The target is a carrier domain-containing protein from Paenibacillus, and the sequence used here may be just one domain of it. The binding site is a helical stretch, with both hydrophobic and charged side chains, and the loops beside it.

The target sequence: MDDREQEIRKLLAQLPGGSPHLKNAGMDADLRGYGMDSLLFIHFAVVLEEHFSIEVSPEFLDIDKLYSLQKWREYIDSQDLVC

The starting binder, a nanobody: QVQLVESGGGLVQAGGSLRLSCAVSGRLSRLYATGWFRQAPGKEREFVATISWDGSETLYADSVKGRFTISRDTAKNMVFLQMNSLKIEDTALYYCAVSVVSSVESWRQEPAYLYWGQGTQVTVSS

Modelled complex:
């Protein structure tokens, strides 16, 4: 598990209102089947934006696009600015 | 990281008044509303009042309507709760919280609030 994957999982585990099922989901699991609803999705997105200093565009702020930790990892990676 | 610090709590006699303050700091890209909740001993935390970030919307619990007024300082990231005609039943730990959800109807619901303060105690005596 690389550092970015660990950071994303830590933030998911710290979300208020998340269930144990959600916290145990695999990287490729469809989080909508693990209790990720639209409210938790928005909270997760905001927490990720704060941590990674990114802003999720309106086009991609969509649970049907960012429905797994792997999709989130890919999105965050695509937003990196090399320091 | 968003941080909220409540102040203004204390001991007051029934019929009296208190003004609570909430200072909101930190980077917040999606702030839509700041609200107040309260929790009495042995009870669930309940909605009190909320105000939209631009000040255009205010919501109140029925139990406080007409007695409490929520407001904000547009020049500062401060939200206030003026509590008048206080009752013993208003005794609780009062929390401010921030919602990142744009849906006004959700602002009465605790799960719509992502960031929370530590609370300030209000005690109303007879």
């Amino acid at each position: 598990m690389d550092d970015r994957e660990q950071e994303i999982r830590k933030l998911l585990a710290q979300l208020p209102g998340g269930s144990p099922h959600l916290k145990n989901a695999g990287m490729d699991a469809d989080l909508r089947g693990y209790g990720m609803d639209s409210l938790l999705f928005i909270h997760f997105a905001v927490v990720l934006e704060e941590h990674f200093s990114i802003e999720v565009s309106p086009e991609f702020l969509d649970i049907d696009k960012l429905y797994s930790l792997q999709k989130w990892r890919e999105y965050i990676d695509s937003q990196d600015l090399v320091c | 990281q968003v941080q909220l610090v409540e102040s203004g709590g204390g001991l007051v006699q029934a019929g009296g008044s208190l003004r609570l303050s909430c200072a909101v700091s930190g980077r917040l890209s999606r702030l839509y509303a700041t609200g107040w909740f309260r929790q009495a001993p042995g009870k669930e935390r309940e909605f009190v009042a909320t105000i939209s970030w631009d000040g255009s919307e205010t919501l109140y619990a029925d139990s406080v309507k007409g007695r409490f007024t929520i407001s904000r300082d547009t020049a500062k990231n401060m939200v206030f709760l003026q509590m008048n005609s206080l009752k013993i039943e208003d005794t609780a730990l009062y929390y401010c919280a921030v919602s990142v959800v744009s849906s006004v109807e959700s602002w009465r619901q605790e799960p719509a609030y992502l960031y929370w303060g530590q609370g300030t105690q209000v005690t109303v005596s007879s």

Each chain is numbered sequentially, not by an antibody scheme. All structures and mutation effects here are inferred by computation, not measured. Each variant is built on, and compared with, the best design so far, called the working design.

Binder Tyr115, in CDR3, lightly brushes target Val46, Val47 and Glu50. Is Y115I likely to harm binding? Yes, the predicted loss is large. The variant cannot be placed reliably on the target. Isoleucine lacks tyrosine's ring, reach and hydroxyl, any of which may matter at this partly polar patch.

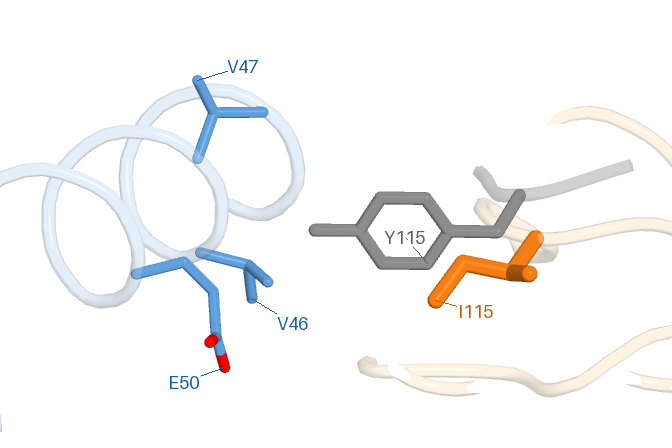
Y115I near target Val46, Val47 and Glu50, with the old side chain gray, the new one orange and target residues blue. Throughout, dashed lines are the polar contacts of just the one model drawn; the text goes by what most predictions agree on, which may be fewer bonds.

In CDR3, binder Val100 rests against target Val46, and Tyr113 grazes target His43. What is the predicted effect of V100D with Y113P? Negative, and strongly so. No dependable binding mode emerges. Aspartate puts a charge against a hydrophobic side chain and proline constrains the backbone, so either could be responsible.

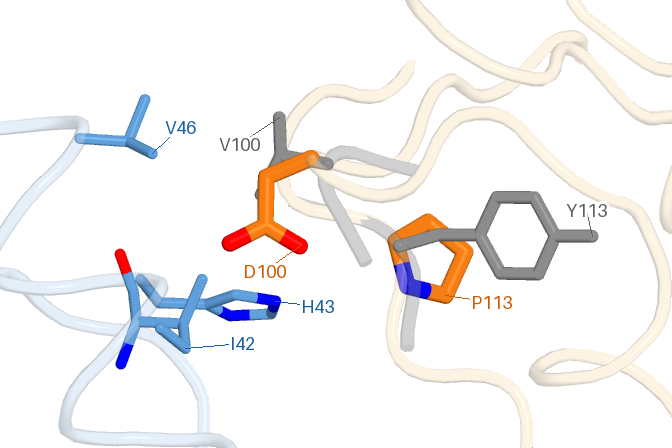
V100D and Y113P, overlaid on the earlier pose, with target Ile42, His43 and Val46.

Binder Ser29 in CDR1 skims target Glu49 and Glu50. In CDR3, Pro111 skims target Leu39 and His43, while Leu114 lies against His43, Val46 and Val47. Where does a variant with S29E, P111L and L114E stand in predicted binding? Far behind the working design. Its placement is uncertain. One new glutamate may be repelled by the acidic pair and the other may spoil a hydrophobic contact, but the mutations are not tested separately.

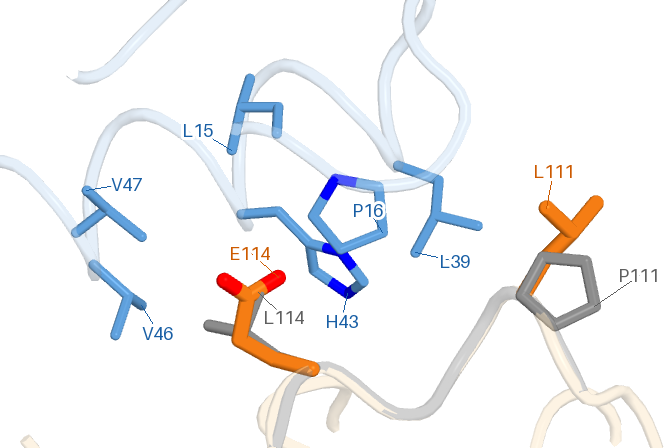
L114E and P111L, overlaid on the earlier pose, with target Leu39, His43, Val46 and Val47.

Binder Glu105, in CDR3, makes no lasting contact with the target. Is E105D likely to hurt binding? No, it is likely neutral, and the working design stays as it is. Aspartate makes no lasting contact either, and shortening a side chain away from the interface while keeping its charge probably changes little.

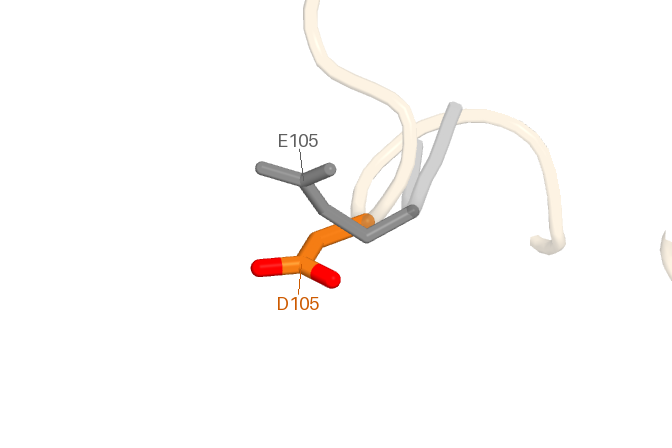
E105D, with no target residue close enough to draw.

Binder Leu28 in CDR1 grazes target Glu50. In CDR3, Ala112 sits at the edge of target Leu39 and His43, and Tyr115 at the edge of Val46, Val47 and Glu50. What do L28I, A112D and Y115L do to predicted binding? They weaken it sharply. The model finds no convincing arrangement. Losing the tyrosine again is a plausible cause, though an aspartate near Leu39 may contribute.

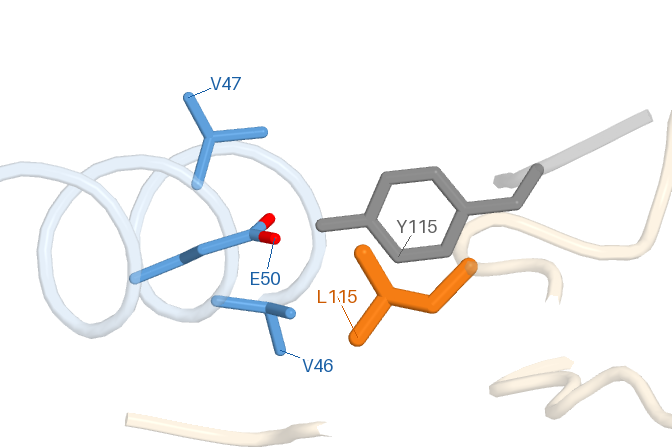
Y115L beside target Val46, Val47 and Glu50.

Another variant changes binder Leu28, Pro111 and Tyr115, which lightly touch target Glu50, the Leu39 and His43 pair, and the patch from Val46 to Glu50, respectively. Where do L28Y, P111I and Y115K leave predicted binding? Behind the working design. The interface is unresolved. Lysine could in principle pair with Glu50, but in this company it does not appear to make up for the tyrosine.

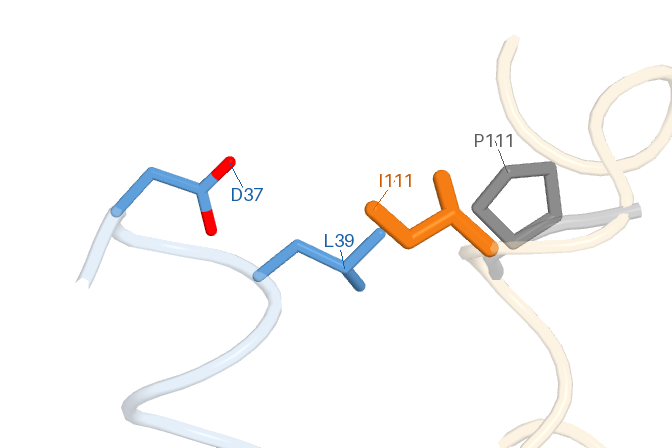
P111I, overlaid on the earlier pose, with target Asp37 and Leu39.

Binder Tyr113 has only a glancing contact with target His43. Is Y113R likely to be harmful to binding? Yes, likely harmful. No trustworthy complex results. So light a contact hardly explains the loss; perhaps the aromatic ring supports the shape of CDR3 in a way arginine cannot.

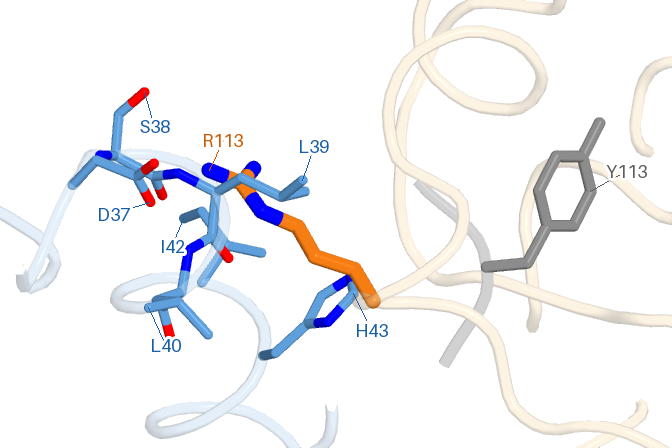
Y113R, overlaid on the earlier pose, with target Asp37, Leu39, Ile42 and His43.

Binder Arg27 in CDR1 just reaches target Glu50, and Val101 in CDR3 just reaches Leu39 and His43. What is the computed effect of R27N with V101Q on binding? Positive, and both mutations enter the working design. Asn27 makes no stable contact, but Gln101 lies against target Leu39 and Ile42 and hydrogen-bonds to His43 and the Leu39 backbone. Binder Tyr115 and the backbone of binder Gln1 also gain hydrogen bonds to Glu50. Glutamine's length and amide seem suited to this mixed surface, although its share of the gain is not isolated.

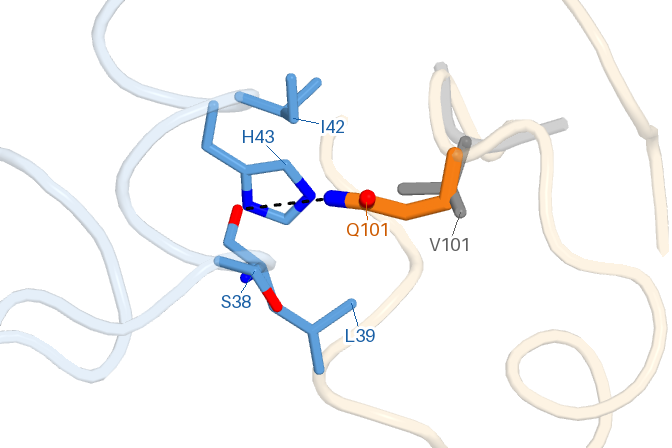
V101Q with target Ser38, Leu39, Ile42 and His43.

Binder Arg30, in CDR1, leans on target Val46, forms a salt bridge with Glu49 and hydrogen-bonds to the Val56 backbone. Where does R30Y stand in predicted binding? Far behind the working design. The nanobody no longer settles in a clear position. Tyrosine cannot form the salt bridge and is probably a poor substitute for arginine's long, flexible hydrogen-bond donor.

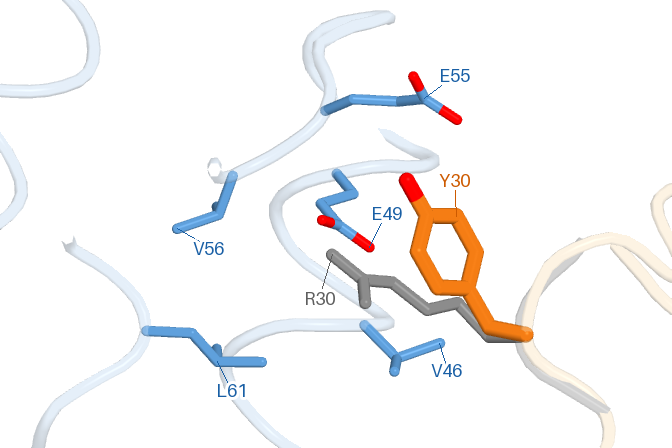
R30Y, overlaid on the earlier pose, with target Val46, Glu49 and Val56.

In CDR3, binder Ser106 and Gln109 brush target Leu39, and the backbone of Ala112 hydrogen-bonds to His43. Are S106M, Q109Y and A112T together likely to harm binding? Yes, the expected harm is severe. The docking becomes uncertain. A branched threonine might disturb the backbone's approach to His43, but the other two mutations also add bulk and cannot be cleared.

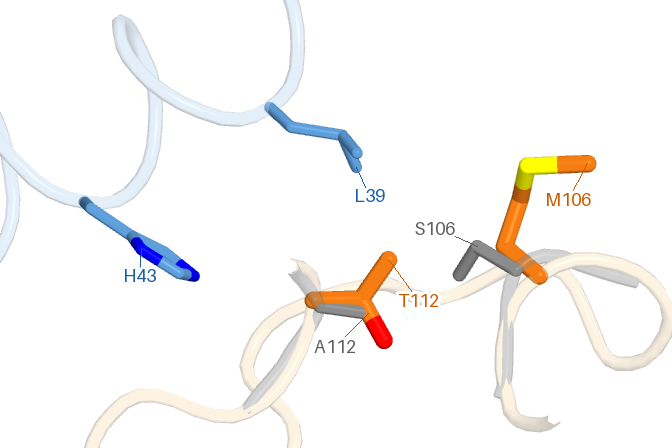
S106M and A112T, overlaid on the earlier pose, with target Leu39 and His43.

Binder Gln101 engages target Leu39, Ile42 and His43, Gln109 skims Leu39, and Leu114 covers His43, Val46 and Val47. What is the predicted effect of Q101Y, Q109Y and L114N? Negative, by a wide margin. No well-defined complex is found. The variant gives up both a hydrogen-bonding amide and a hydrophobic contact, and either loss might be enough.

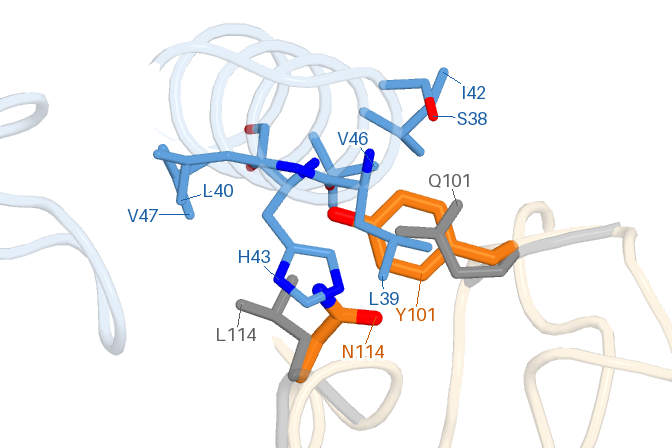
Q101Y and L114N, overlaid on the earlier pose, with target Leu39, Ile42, His43, Val46 and Val47.

Binder Ser106 makes only faint contact with target Leu39. Where does S106L alone stand in predicted binding? Ahead of the working design, so it is carried forward. Leu106 has no persistent contact with the target, and the contacts therefore do not explain the gain. An indirect effect on the CDR3 loop is possible.

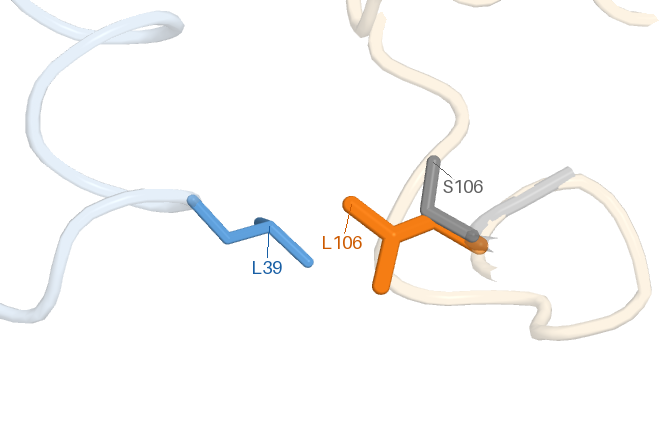
S106L near target Leu39.

Binder Arg30 still engages target Val46, Glu49 and the Val56 backbone, while Leu114 sits against His43 and Val46. Are R30I and L114E likely to damage binding? Yes, the predicted damage is heavy. The model cannot position the binder with any assurance. The pair removes a charge that has a partner and adds one beside a hydrophobic residue, so both mutations are suspect.

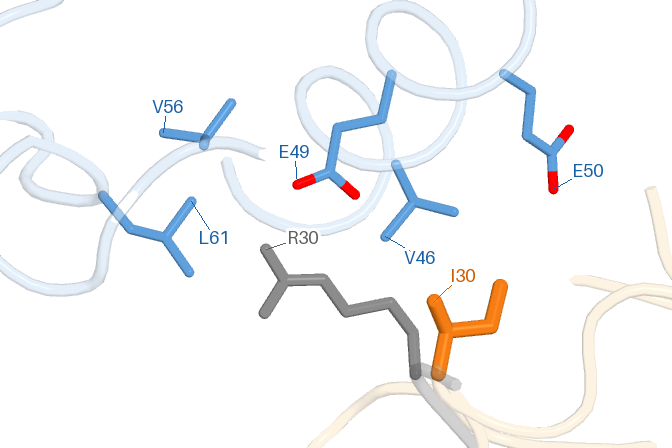
R30I, overlaid on the earlier pose, with target Val46, Glu49 and Val56.

Binder Tyr113 grazes target His43, and its neighbor Leu114 presses on His43 and Val46. What do Y113A and L114V do to computed binding? They reduce it greatly. The binding mode is left undefined. Both side chains shrink, which may withdraw packing from the helix and support from the loop, so staying hydrophobic is not enough for this pair.

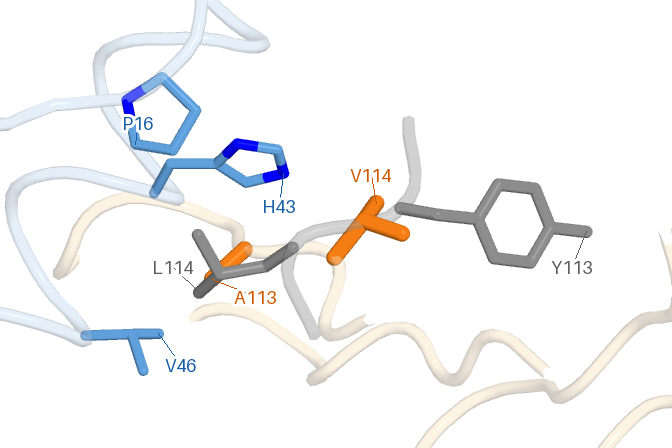
L114V and Y113A, overlaid on the earlier pose, with target Pro16, His43 and Val46.

Binder Val100 and Leu114 both contact target Val46, Leu114 also meets His43, and Pro111 skims Leu39 and His43. Where does a variant with V100F, P111Y and L114Q stand in predicted binding? Far behind the working design. It has no reliable placement. The new rings may crowd the interface, and glutamine may cover Val46 less well than leucine does.

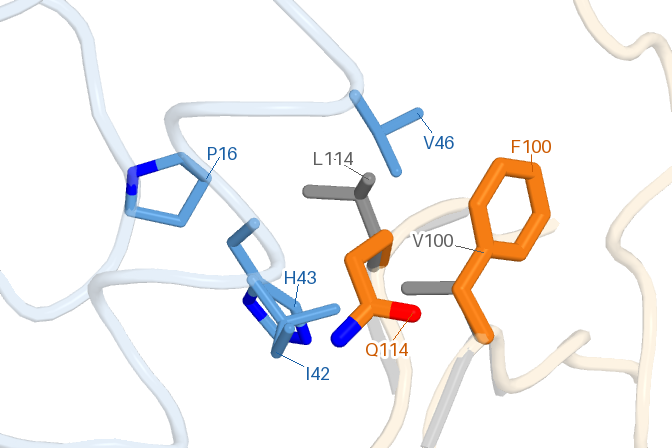
L114Q and V100F, overlaid on the earlier pose, with target Pro16, Ile42, His43 and Val46.

Binder Asn27 and Leu31 in CDR1, and Trp53 in CDR2, have no lasting target contacts. Are N27R, L31I and W53Q likely to be harmful to binding? No, likely beneficial, and all three join the working design. The restored Arg27 lies along target Glu49 and hydrogen-bonds to the backbones of Glu49 and Ile54, while Ile31 and Gln53 stay out of regular contact. Arginine's reach toward this acidic edge is the visible explanation, though the other two may help indirectly.

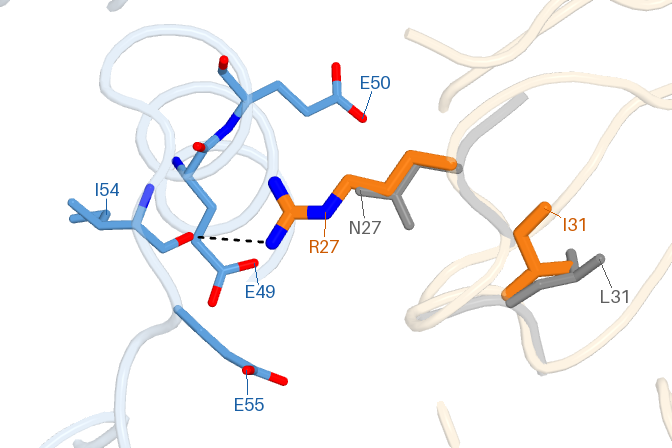
N27R and L31I with target Glu49, Glu50, Ile54 and Glu55.

Binder Tyr32 in CDR1 and Ser102 in CDR3 hold no stable target contacts, and Pro111 only brushes Leu39 and His43. What is the predicted effect of Y32H, S102P and P111R? Positive, and the working design takes all three. Arg111 forms a salt bridge with target Asp37 and rests on Leu39, while His32 and Pro102 make no lasting contact. Binder Arg27 trades its hydrogen bonds to the target backbone for a salt bridge with Glu49. Better charge pairing probably helps, but no mutation can be credited alone.

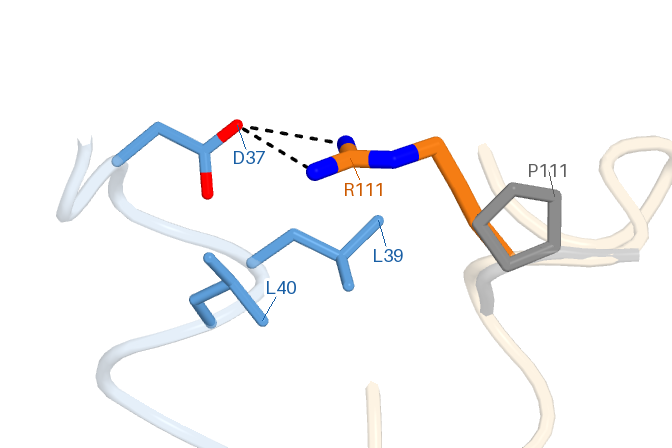
P111R with target Asp37, Leu39 and Leu40.

Binder Leu114 now nestles against target Pro16, His43 and Val46. Where does L114Y stand in predicted binding? Far behind the working design, which keeps its leucine. Tyr114 still meets Pro16 and His43 but contacts Val47 in place of Val46, and binder Val100 gains a contact with target Ile42. The larger ring seems to shift the fit along the helix, suggesting that shape matters here as well as hydrophobicity.

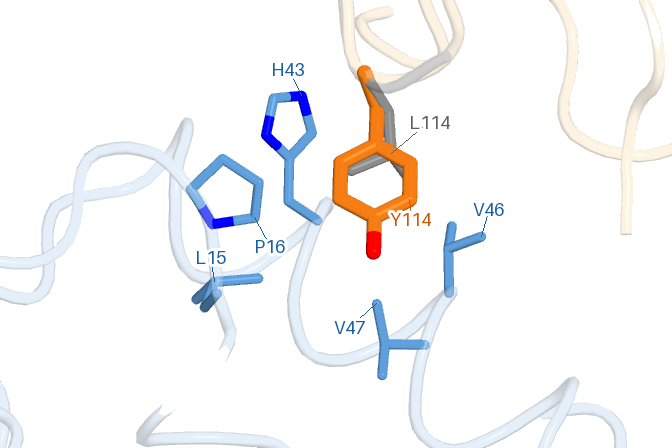
L114Y with target Pro16, His43, Val46 and Val47.

The best design overall carries L31I, Y32H, W53Q, V101Q, S102P, S106L and P111R, with Arg27 back as it began. It is predicted to bind far better than the starting nanobody, and its interface is modelled with confidence.

Its sequence: QVQLVESGGGLVQAGGSLRLSCAVSGRLSRIHATGWFRQAPGKEREFVATISQDGSETLYADSVKGRFTISRDTAKNMVFLQMNSLKIEDTALYYCAVSVQPSVELWRQERAYLYWGQGTQVTVSS

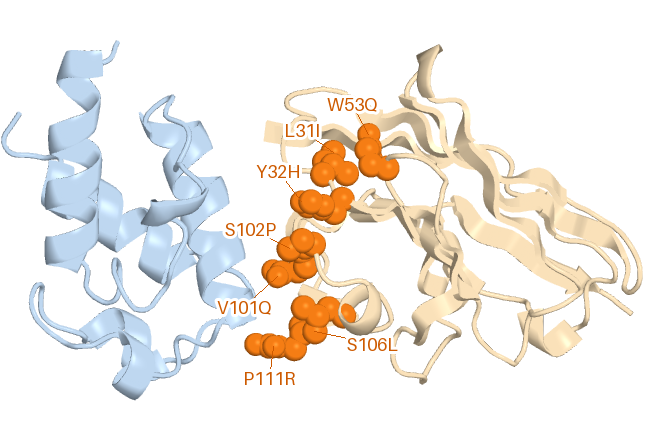
The final complex, with the target pale blue, the binder pale orange and side chains that differ from the start as orange spheres.

For this target, the predictions favor a close hydrophobic fit on the helix, flanked by positive charges. Binder Val100 and Leu114 cover target Val46, with the leucine also reaching Pro16 and His43. Gln101 offers a long, neutral, polar side chain to Leu39, Ile42 and His43, and the backbone of Ala112 also bonds to His43. On one side, binder Arg30 and Arg27 pair with target Glu49, Arg30 also holds the Val56 backbone, and Tyr115 hydrogen-bonds to Glu50. On the other, binder Arg111 pairs with target Asp37.

The predictions argue against replacing Arg30, Tyr113, Leu114 or Tyr115, each of which fares worse when changed alone, even though the tyrosines start with only light contacts. With less certainty, because the mutations come in groups, they also disfavor acidic side chains facing Val46 or the target's glutamates, a ring at binder position 100 or 101, and anything larger than alanine at 112.